# Shaping a nanobody against an anti-sigma factor antagonist

The starting design is a nanobody set against the helical face of an anti-sigma factor antagonist from Micrococcaceae, possibly a single domain of that protein. Every structure here is computed, and every effect on binding is a judgment from how a prediction model scores the interface, with nothing measured.

Target sequence: MQFEVEPTGGDGAVIRLSGRLNMIAAPLFRELVTRIVDQEGRTRIVVDLAGTDFMDSTGLGALISGLKTTRLAGGDLRIAQACAGGTCGGHDR

Starting nanobody: EVQLVESGGGLVQPGGSLRLSCAASGSDIEGNSMAWYRQAPGKGRELVAGILLWDMIIYADSVKGRFTISRDNAKNTLYLQMNSLRPEDTAVYYCAFFREDPDTGYFTPYWGQGTLVTVSS

Computed backbone of the complex, before any changes:
Amino acid sequence: MQFEVEPTGGDGAVIRLSGRLNMIAAPLFRELVTRIVDQEGRTRIVVDLAGTDFMDSTGLGALISGLKTTRLAGGDLRIAQACAGGTCGGHDR
Amino acid sequence: EVQLVESGGGLVQPGGSLRLSCAASGSDIEGNSMAWYRQAPGKGRELVAGILLWDMIIYADSVKGRFTISRDNAKNTLYLQMNSLRPEDTAVYYCAFFREDPDTGYFTPYWGQGTLVTVSS
């Protein structure tokens, strides 16, 4: 699992995931979101799942944690379109 | 503890519709993340749809536009409306309720027993 972080605007970031969001990667993802919010002050996060070919319940749990972290900091977390290879898609409703 | 009971599965022809229900007890579903997963024979369990915190909704690409996740907080029940069903939707469908561990902050699922959906002519 690879995480690429791109700052956007003054308070945003895009996290690009490549590989499998499983029980090994999920804690790393949680830690990454916490660092971006707490240490960089970037509270509006987009998670791009186009490079993710697998997400289990542990991975979804990590996304839930990231959503909570960003919302409690006054921002949000959104999921960008279309997981590659038939994984999850998301939209903000 | 949380208990989840899925219902509404069955045999349906391609193009048909089904509505799955997941009745929860032991905890309120309001304010908590829930999801539907499915497992076809010989395959892993895959996400179908979720209602996450603050009612953020997510769908798998393979079901987007055909399935609708919803819930009724007064009935403590999660739903999955499945339209335009295809043979590849054949699977056991599972309800998941995500609970936050207060010590770690990790969200982990409680699972129901599953309900079988078979789509064939």

Numbering runs sequentially along each chain, without an antibody scheme. The binder's CDR2 loop lies against target L60, I64 and L67 and reaches toward R71 and I79. In CDR3, binder F98 and F107 meet target G61 and I64, E100 forms a salt bridge with target K68, and Y106 rests on target R30. The framework covers target S57.

Each mutant carries changes to the binder and is compared with the working design, the best one so far.

## 1. I57K + I58L + F98V

What comes of altering two CDR2 isoleucines and shrinking a CDR3 aromatic? The mutant is superior by the score and becomes the working design. Binder V98 keeps only target I64 from the phenylalanine's broad footprint, L58 stays on target I79, and K57 merely grazes the target. Meanwhile, framework E46 gains target F54, and L47 forms a backbone hydrogen bond with target M55. The smaller valine may let the framework settle closer, though no change is tested alone.

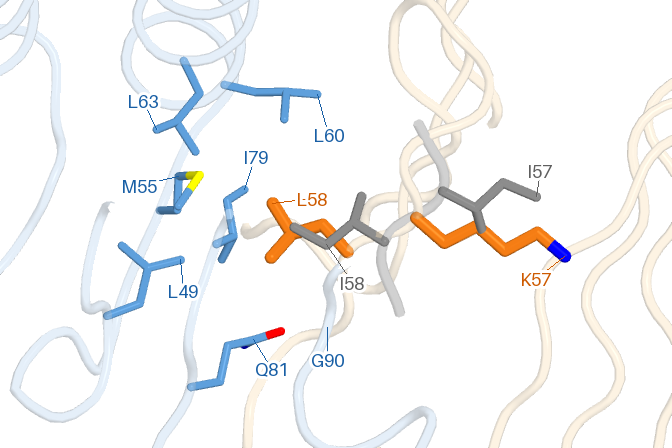
I58L and I57K near target M55, L60 and I79, with old side chains gray, new ones orange and target residues blue. The close-ups each come from a single predicted structure, whose polar contacts are dashed; the text follows the consensus of the predictions, so the two can differ.

## 2. L53M + W54Y + P109N

How do two further CDR2 changes fare alongside the loss of a CDR3 proline? By the score they are superior, and all three carry forward. Flexible binder M53 spans target I64 and L67, while Y54 keeps target L67 and R71 but releases K68. Binder N109 hardly reaches target S57, and L58 gains target L60. Better coverage of the helix's nonpolar face is a plausible reason.

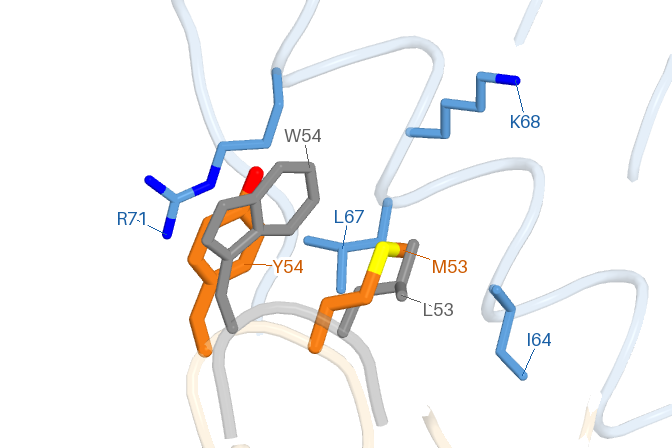
W54Y and L53M beside target I64, L67, K68 and R71.

## 3. S33N + L52R + Y54L

Is there room for a larger polar residue in CDR1, with arginine and leucine in CDR2? The result is far inferior by the score, and no reliable pose emerges. In the working design, binder L52 lies on target L60 and I64, a nonpolar patch where arginine's charge would probably be costly to bury. The other changes may contribute too.

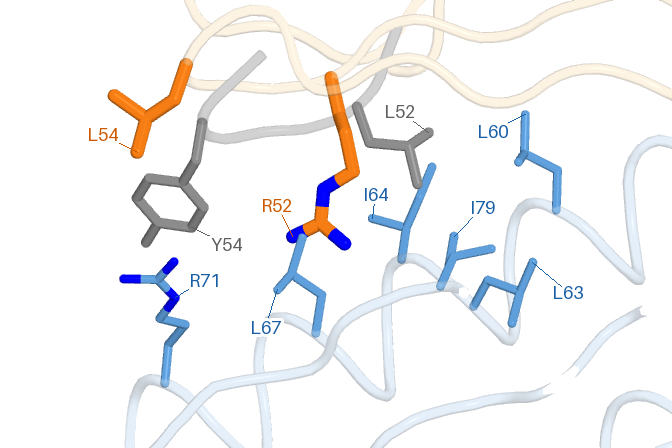
L52R and Y54L overlaid on the earlier pose, near target L60, I64, L67 and R71.

## 4. L52I + L58E

What if one CDR2 leucine becomes its isomer and another becomes an acid? The score rates this far inferior, and the model cannot place the binder with confidence. Binder L58 normally sits among target M55, L60 and I79, whose side chains offer a carboxylate no partner. Isoleucine at 52 stays hydrophobic, but branching nearer the backbone could spoil the fit.

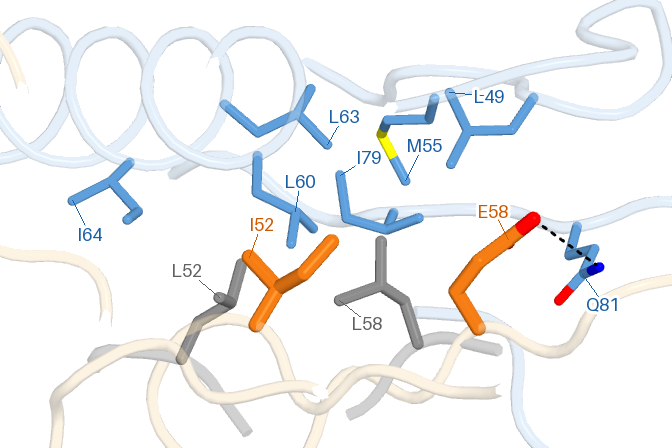
L58E and L52I near target M55, L60, I64 and I79.

## 5. A35L + Y54R

How does extra bulk in CDR1 combine with a positive charge in CDR2? The pair is far inferior by the score, leaving the pose uncertain. Arginine at binder 54 would face target R71, suggesting repulsion. Binder A35 only brushes target L60, but that need not mean a leucine fits there.

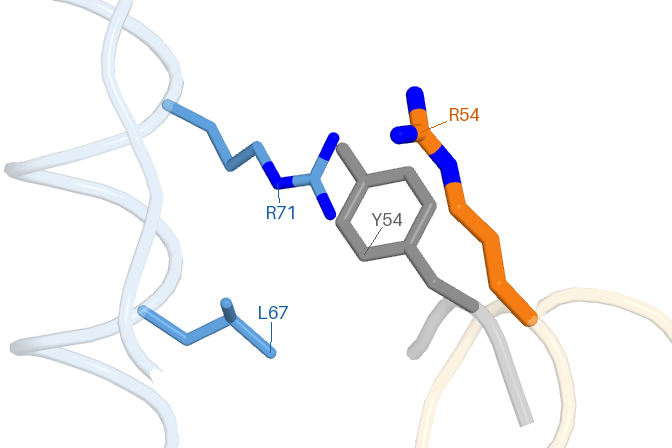
Y54R overlaid on the earlier pose, beside target L67 and R71.

## 6. L52V + M56P + Y59W

Can CDR2 take a valine, a proline and a tryptophan together? This mutant scores as far inferior and has no dependable pose. Valine shortens the side chain that reaches target L60 and I64. Proline constrains the loop and removes a methionine lying across target L67, R78 and I79. Either could matter, and the tryptophan's effect cannot be separated from theirs.

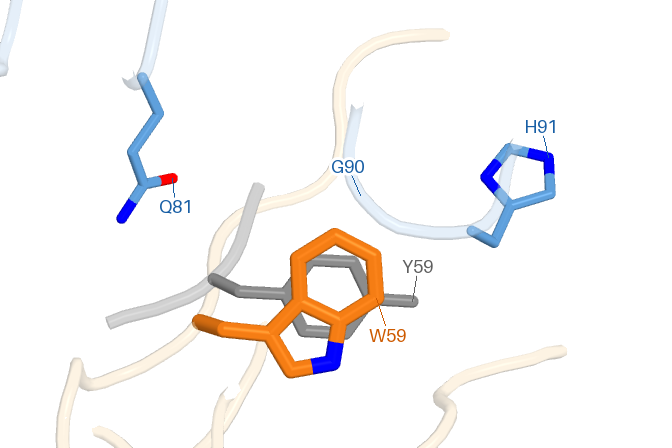
Y59W near target Q81, G90 and H91.

## 7. Y54D + Y59W

What happens when the same tryptophan comes with an acid at 54? The mutant is superior by the score and takes over as the working design. Binder D54 gives up target L67 but forms a salt bridge with R71, despite the like charge of target D76 nearby. Binder W59 retains the backbone hydrogen bond to target Q81 and also packs against that residue.

These gains seem to outweigh lost contacts from binder L47 and L52 to target L60, and from binder M53 to target I64. Since W59 is acceptable here, suspicion in mutant 6 shifts toward L52V and M56P.

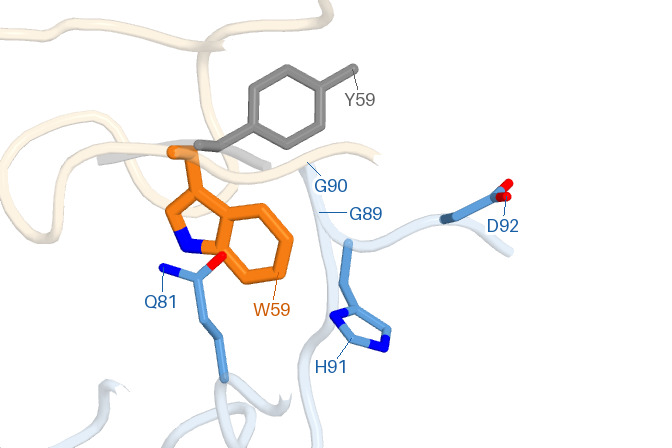
Y59W beside target Q81, G89, G90, H91 and D92.

## 8. D54K + W59Y + Y106W

What follows from reversing the charge at 54 while exchanging two aromatics? The outcome is inferior by the score. Binder K54 finds no lasting contact, so the bridge to target R71 disappears. Binder Y59 keeps its hydrogen bond but loses the packing on target Q81, and W106 still rests on target R30. Renewed contacts from binder L47 and L52 to target L60 apparently do not compensate.

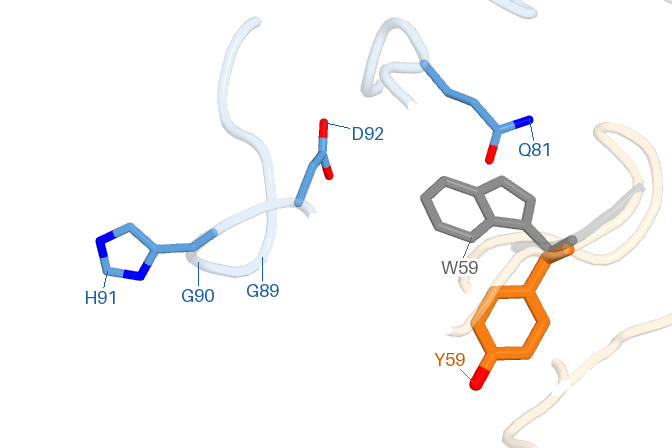
W59Y near target Q81, G90 and H91.

## 9. Y106F + F107Y

Does it matter which of two neighboring CDR3 rings carries a hydroxyl? The swap is far inferior by the score, with no trustworthy pose. Binder F107 ordinarily meets target I64 and S65, where a hydroxyl might be hard to accommodate. Binder Y106 also loses its polar tip near target R30, so the cause remains ambiguous.

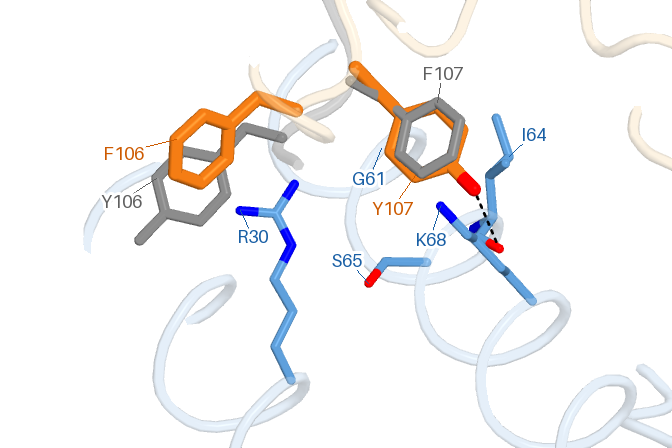
F107Y and Y106F near target R30, I64, S65 and K68.

## 10. A35P + Y106L + F107Y

How does Y107 fare with a leucine beside it and a proline in CDR1? The score puts this far below the working design, a largely inferior result. Binder Y107 adds target G61 and P35 reaches target L60, but L106 scarcely meets target R30. Binder L58 also leaves target M55 and L60, so the new contacts may come at the expense of more useful ones.

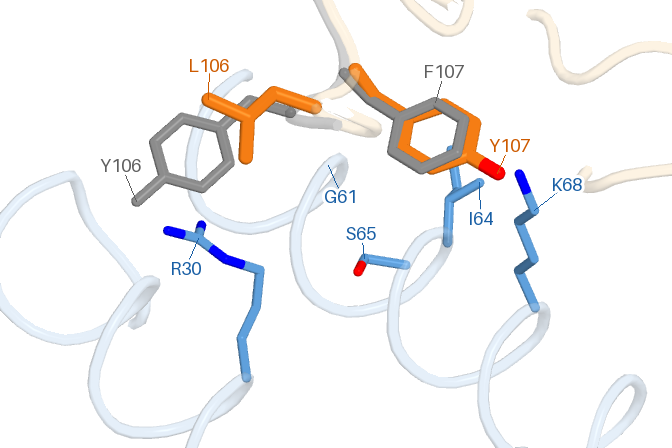
F107Y and Y106L beside target R30, G61, I64 and S65.

## 11. S33V + W59H

What about a more hydrophobic CDR1 residue and a smaller ring at 59? The combination is inferior by the score. Binder V33 meets target I64 as serine does, yet binder L52 and V98 both lose it, perhaps through crowding. Binder H59 keeps the backbone hydrogen bond to target Q81 without tryptophan's packing.

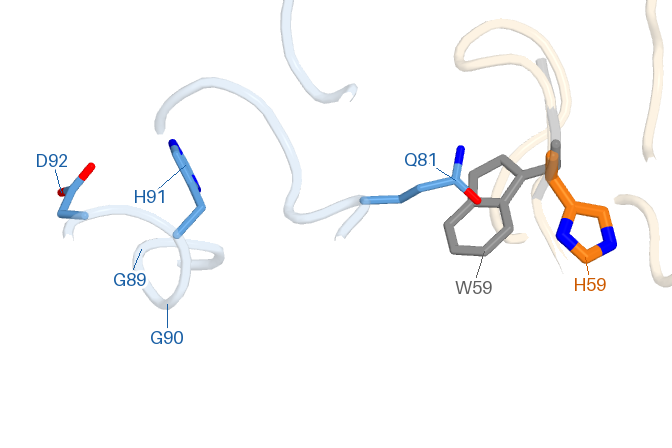
W59H near target Q81, G90 and H91.

## 12. L58P + V98A + F107L

Can three hydrophobic positions all be trimmed? By the score this is far inferior, and the binder has no convincing placement. Binder L58 now nestles against target L49, M55 and L60 in the working design, while V98 and F107 meet target I64. Shrinking all three probably leaves both patches poorly covered, and proline may distort the backbone.

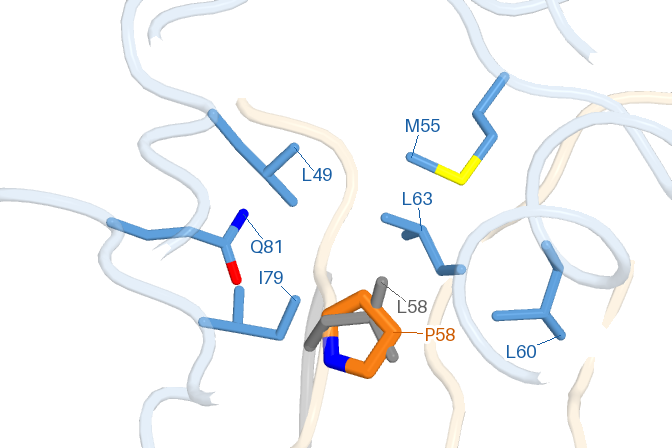
L58P overlaid on the earlier pose, among target L49, M55 and L60.

## 13. S33G + V98P + Y106G

What do two glycines and a proline do to the loops? They make a mutant that is far inferior by the score. Binder P98 still meets target I64, but G33 and G106 hardly reach the target. The framework loses target F54, S57 and the hydrogen bond to M55. A new salt bridge from binder K57 to target D92 appears to be a poor exchange.

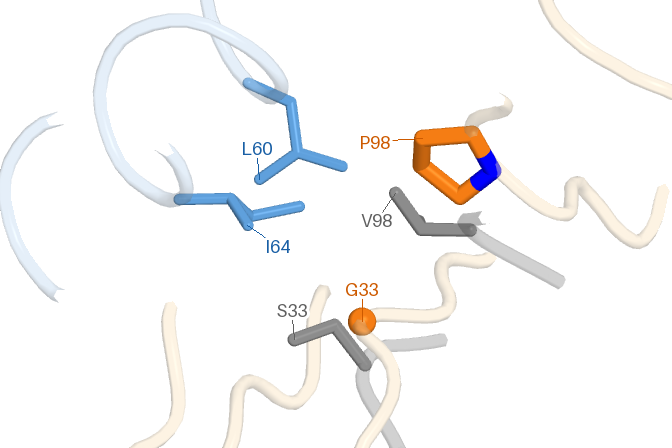
V98P and S33G beside target L60 and I64.

## 14. E100I + F107Y

Can a hydrophobic side chain stand in for the CDR3 glutamate, with tyrosine at 107? The score finds the pair far inferior. Binder I100 loses the salt bridge to target K68 and lies on G61, I64 and S65. Binder Y107 moves to target T58, and W59 loses its hydrogen bond to target Q81. The glutamate may help position the loop, although F107Y clouds that inference.

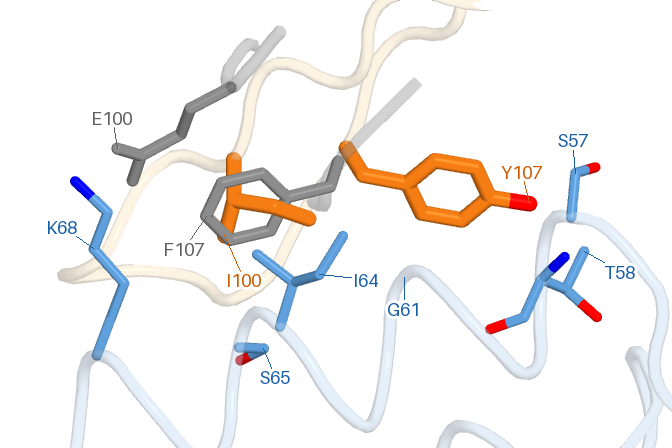
F107Y and E100I near target T58, G61, I64, S65 and K68.

## 15. Y106M + F107L

Do these CDR3 positions need rings at all? Without them the mutant is far inferior by the score, and its pose is unresolved. Methionine and leucine remain hydrophobic but lack flat faces, which may be what suits target R30 and the helix surface at I64 and S65.

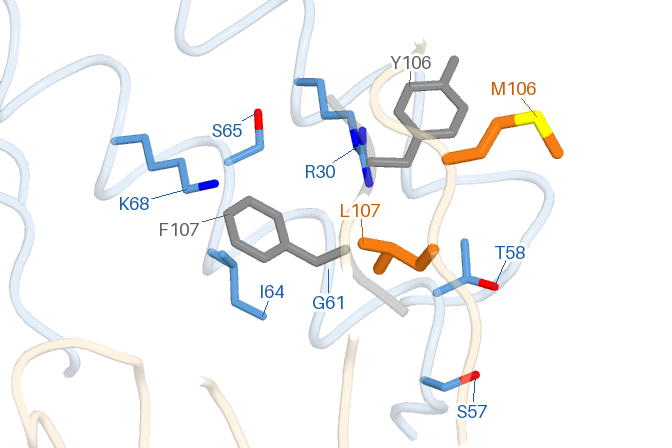
F107L and Y106M near target R30, I64 and S65.

## 16. M53L + W59Y + F107Y

How do three conservative changes add up? Together they are inferior by the score. Binder L53 retains target L67, and Y107 retains target I64 and S65. Binder Y59 loses the packing on target Q81, echoing mutants 8 and 11. That loss is a candidate cause, while the contacts show nothing amiss at 107.

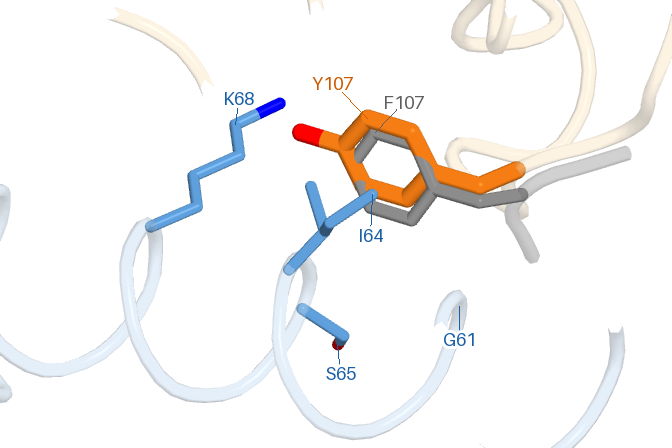
F107Y beside target G61, I64, S65 and K68.

## 17. D55E + V98L + G105D

What comes of lengthening two side chains and adding an acid to CDR3? The mutant ranks far inferior by the score. Binder D105 gains a salt bridge to target R30, L98 adds target L60, and E55 just brushes target D92. However, the framework loses target F54 and the hydrogen bond to M55, and binder L58 leaves M55 too. Both are absent with the bulky F98 of the start as well, hinting that size at 98 affects how the framework sits.

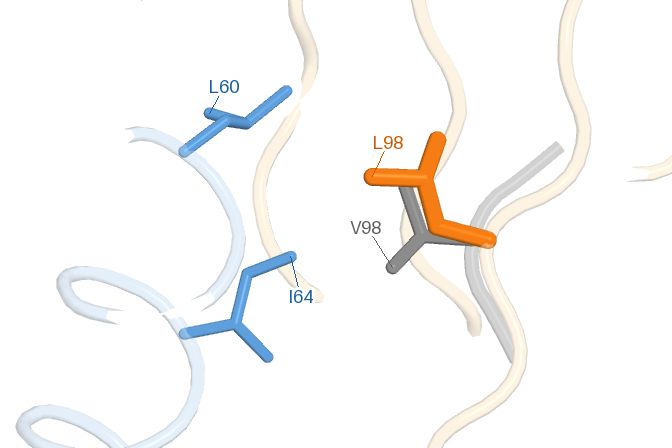
V98L beside target L60 and I64.

## 18. S33A + F107Y

What if a hydroxyl is removed in CDR1 and added in CDR3? Even this modest pair is far inferior by the score. Binder A33 stays on target I64, while Y107 trades target S65 for G61. Binder W59 loses its hydrogen bond to target Q81 and pairs with C88 instead. The contacts do not readily explain so large a drop, but every mutant containing F107Y has lost ground.

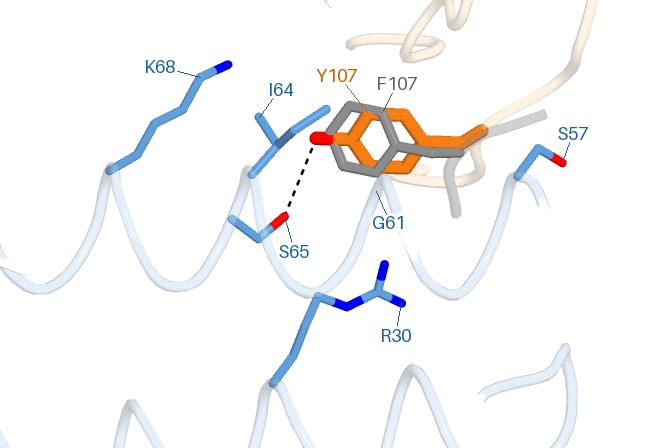
F107Y near target G61, I64 and S65, with the old binder overlaid on the new pose.

## 19. L58V + V98P + G105Y

How does a shorter residue at 58 combine with proline and tyrosine in CDR3? The score marks it far inferior, and the prediction settles on no clear pose. Valine may fall short of target L49, M55 and L60. Proline and the loss of glycine could also reshape CDR3, so no single change can be blamed.

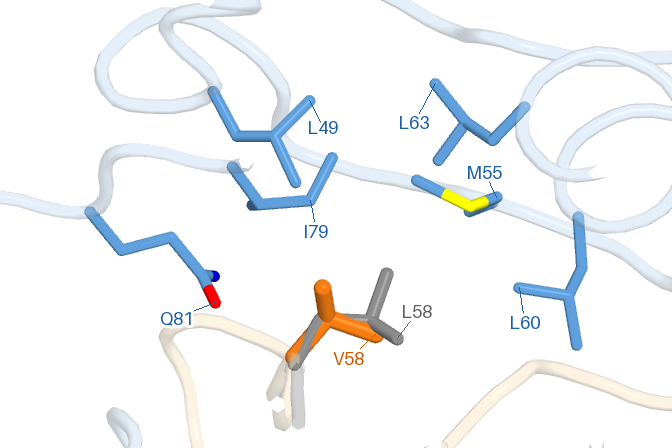
L58V overlaid on the earlier pose, among target L49, M55 and L60.

## What this target asks of a binder

Mutant 7 is the best design overall, far superior to the start by the score, with a confidently predicted interface. It carries L53M + W54D + I57K + I58L + Y59W + F98V + P109N.

Final nanobody: EVQLVESGGGLVQPGGSLRLSCAASGSDIEGNSMAWYRQAPGKGRELVAGILMDDMKLWADSVKGRFTISRDNAKNTLYLQMNSLRPEDTAVYYCAFVREDPDTGYFTNYWGQGTLVTVSS

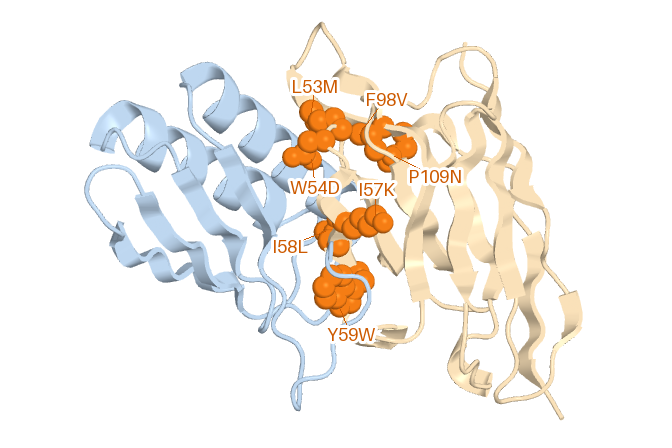
The final complex, with the target pale blue, the binder pale orange and side chains that differ from the start as orange spheres.

The predictions favor a closely fitted hydrophobic center. Binder L58 covers target L49, M55 and L60, while L52, V98, F107 and the small S33 gather around target I64. Binder M53 covers target L67, and M56 covers R78 and I79. Framework E46 and L47 hold target F54 and M55.

Around that center, they favor acids at binder 54 and 100, facing target R71 and K68. They also favor tryptophan at 59 against target Q81 and tyrosine at 106 against target R30.

They disfavor charge or altered shape at binder 52 and 58, positive charge at 54, tyrosine or leucine at 107, and new prolines at the interface. Extra contacts are also suspect when they cost the hold on target M55. Because the changes always come in groups, these predicted preferences are firmest where several mutants agree.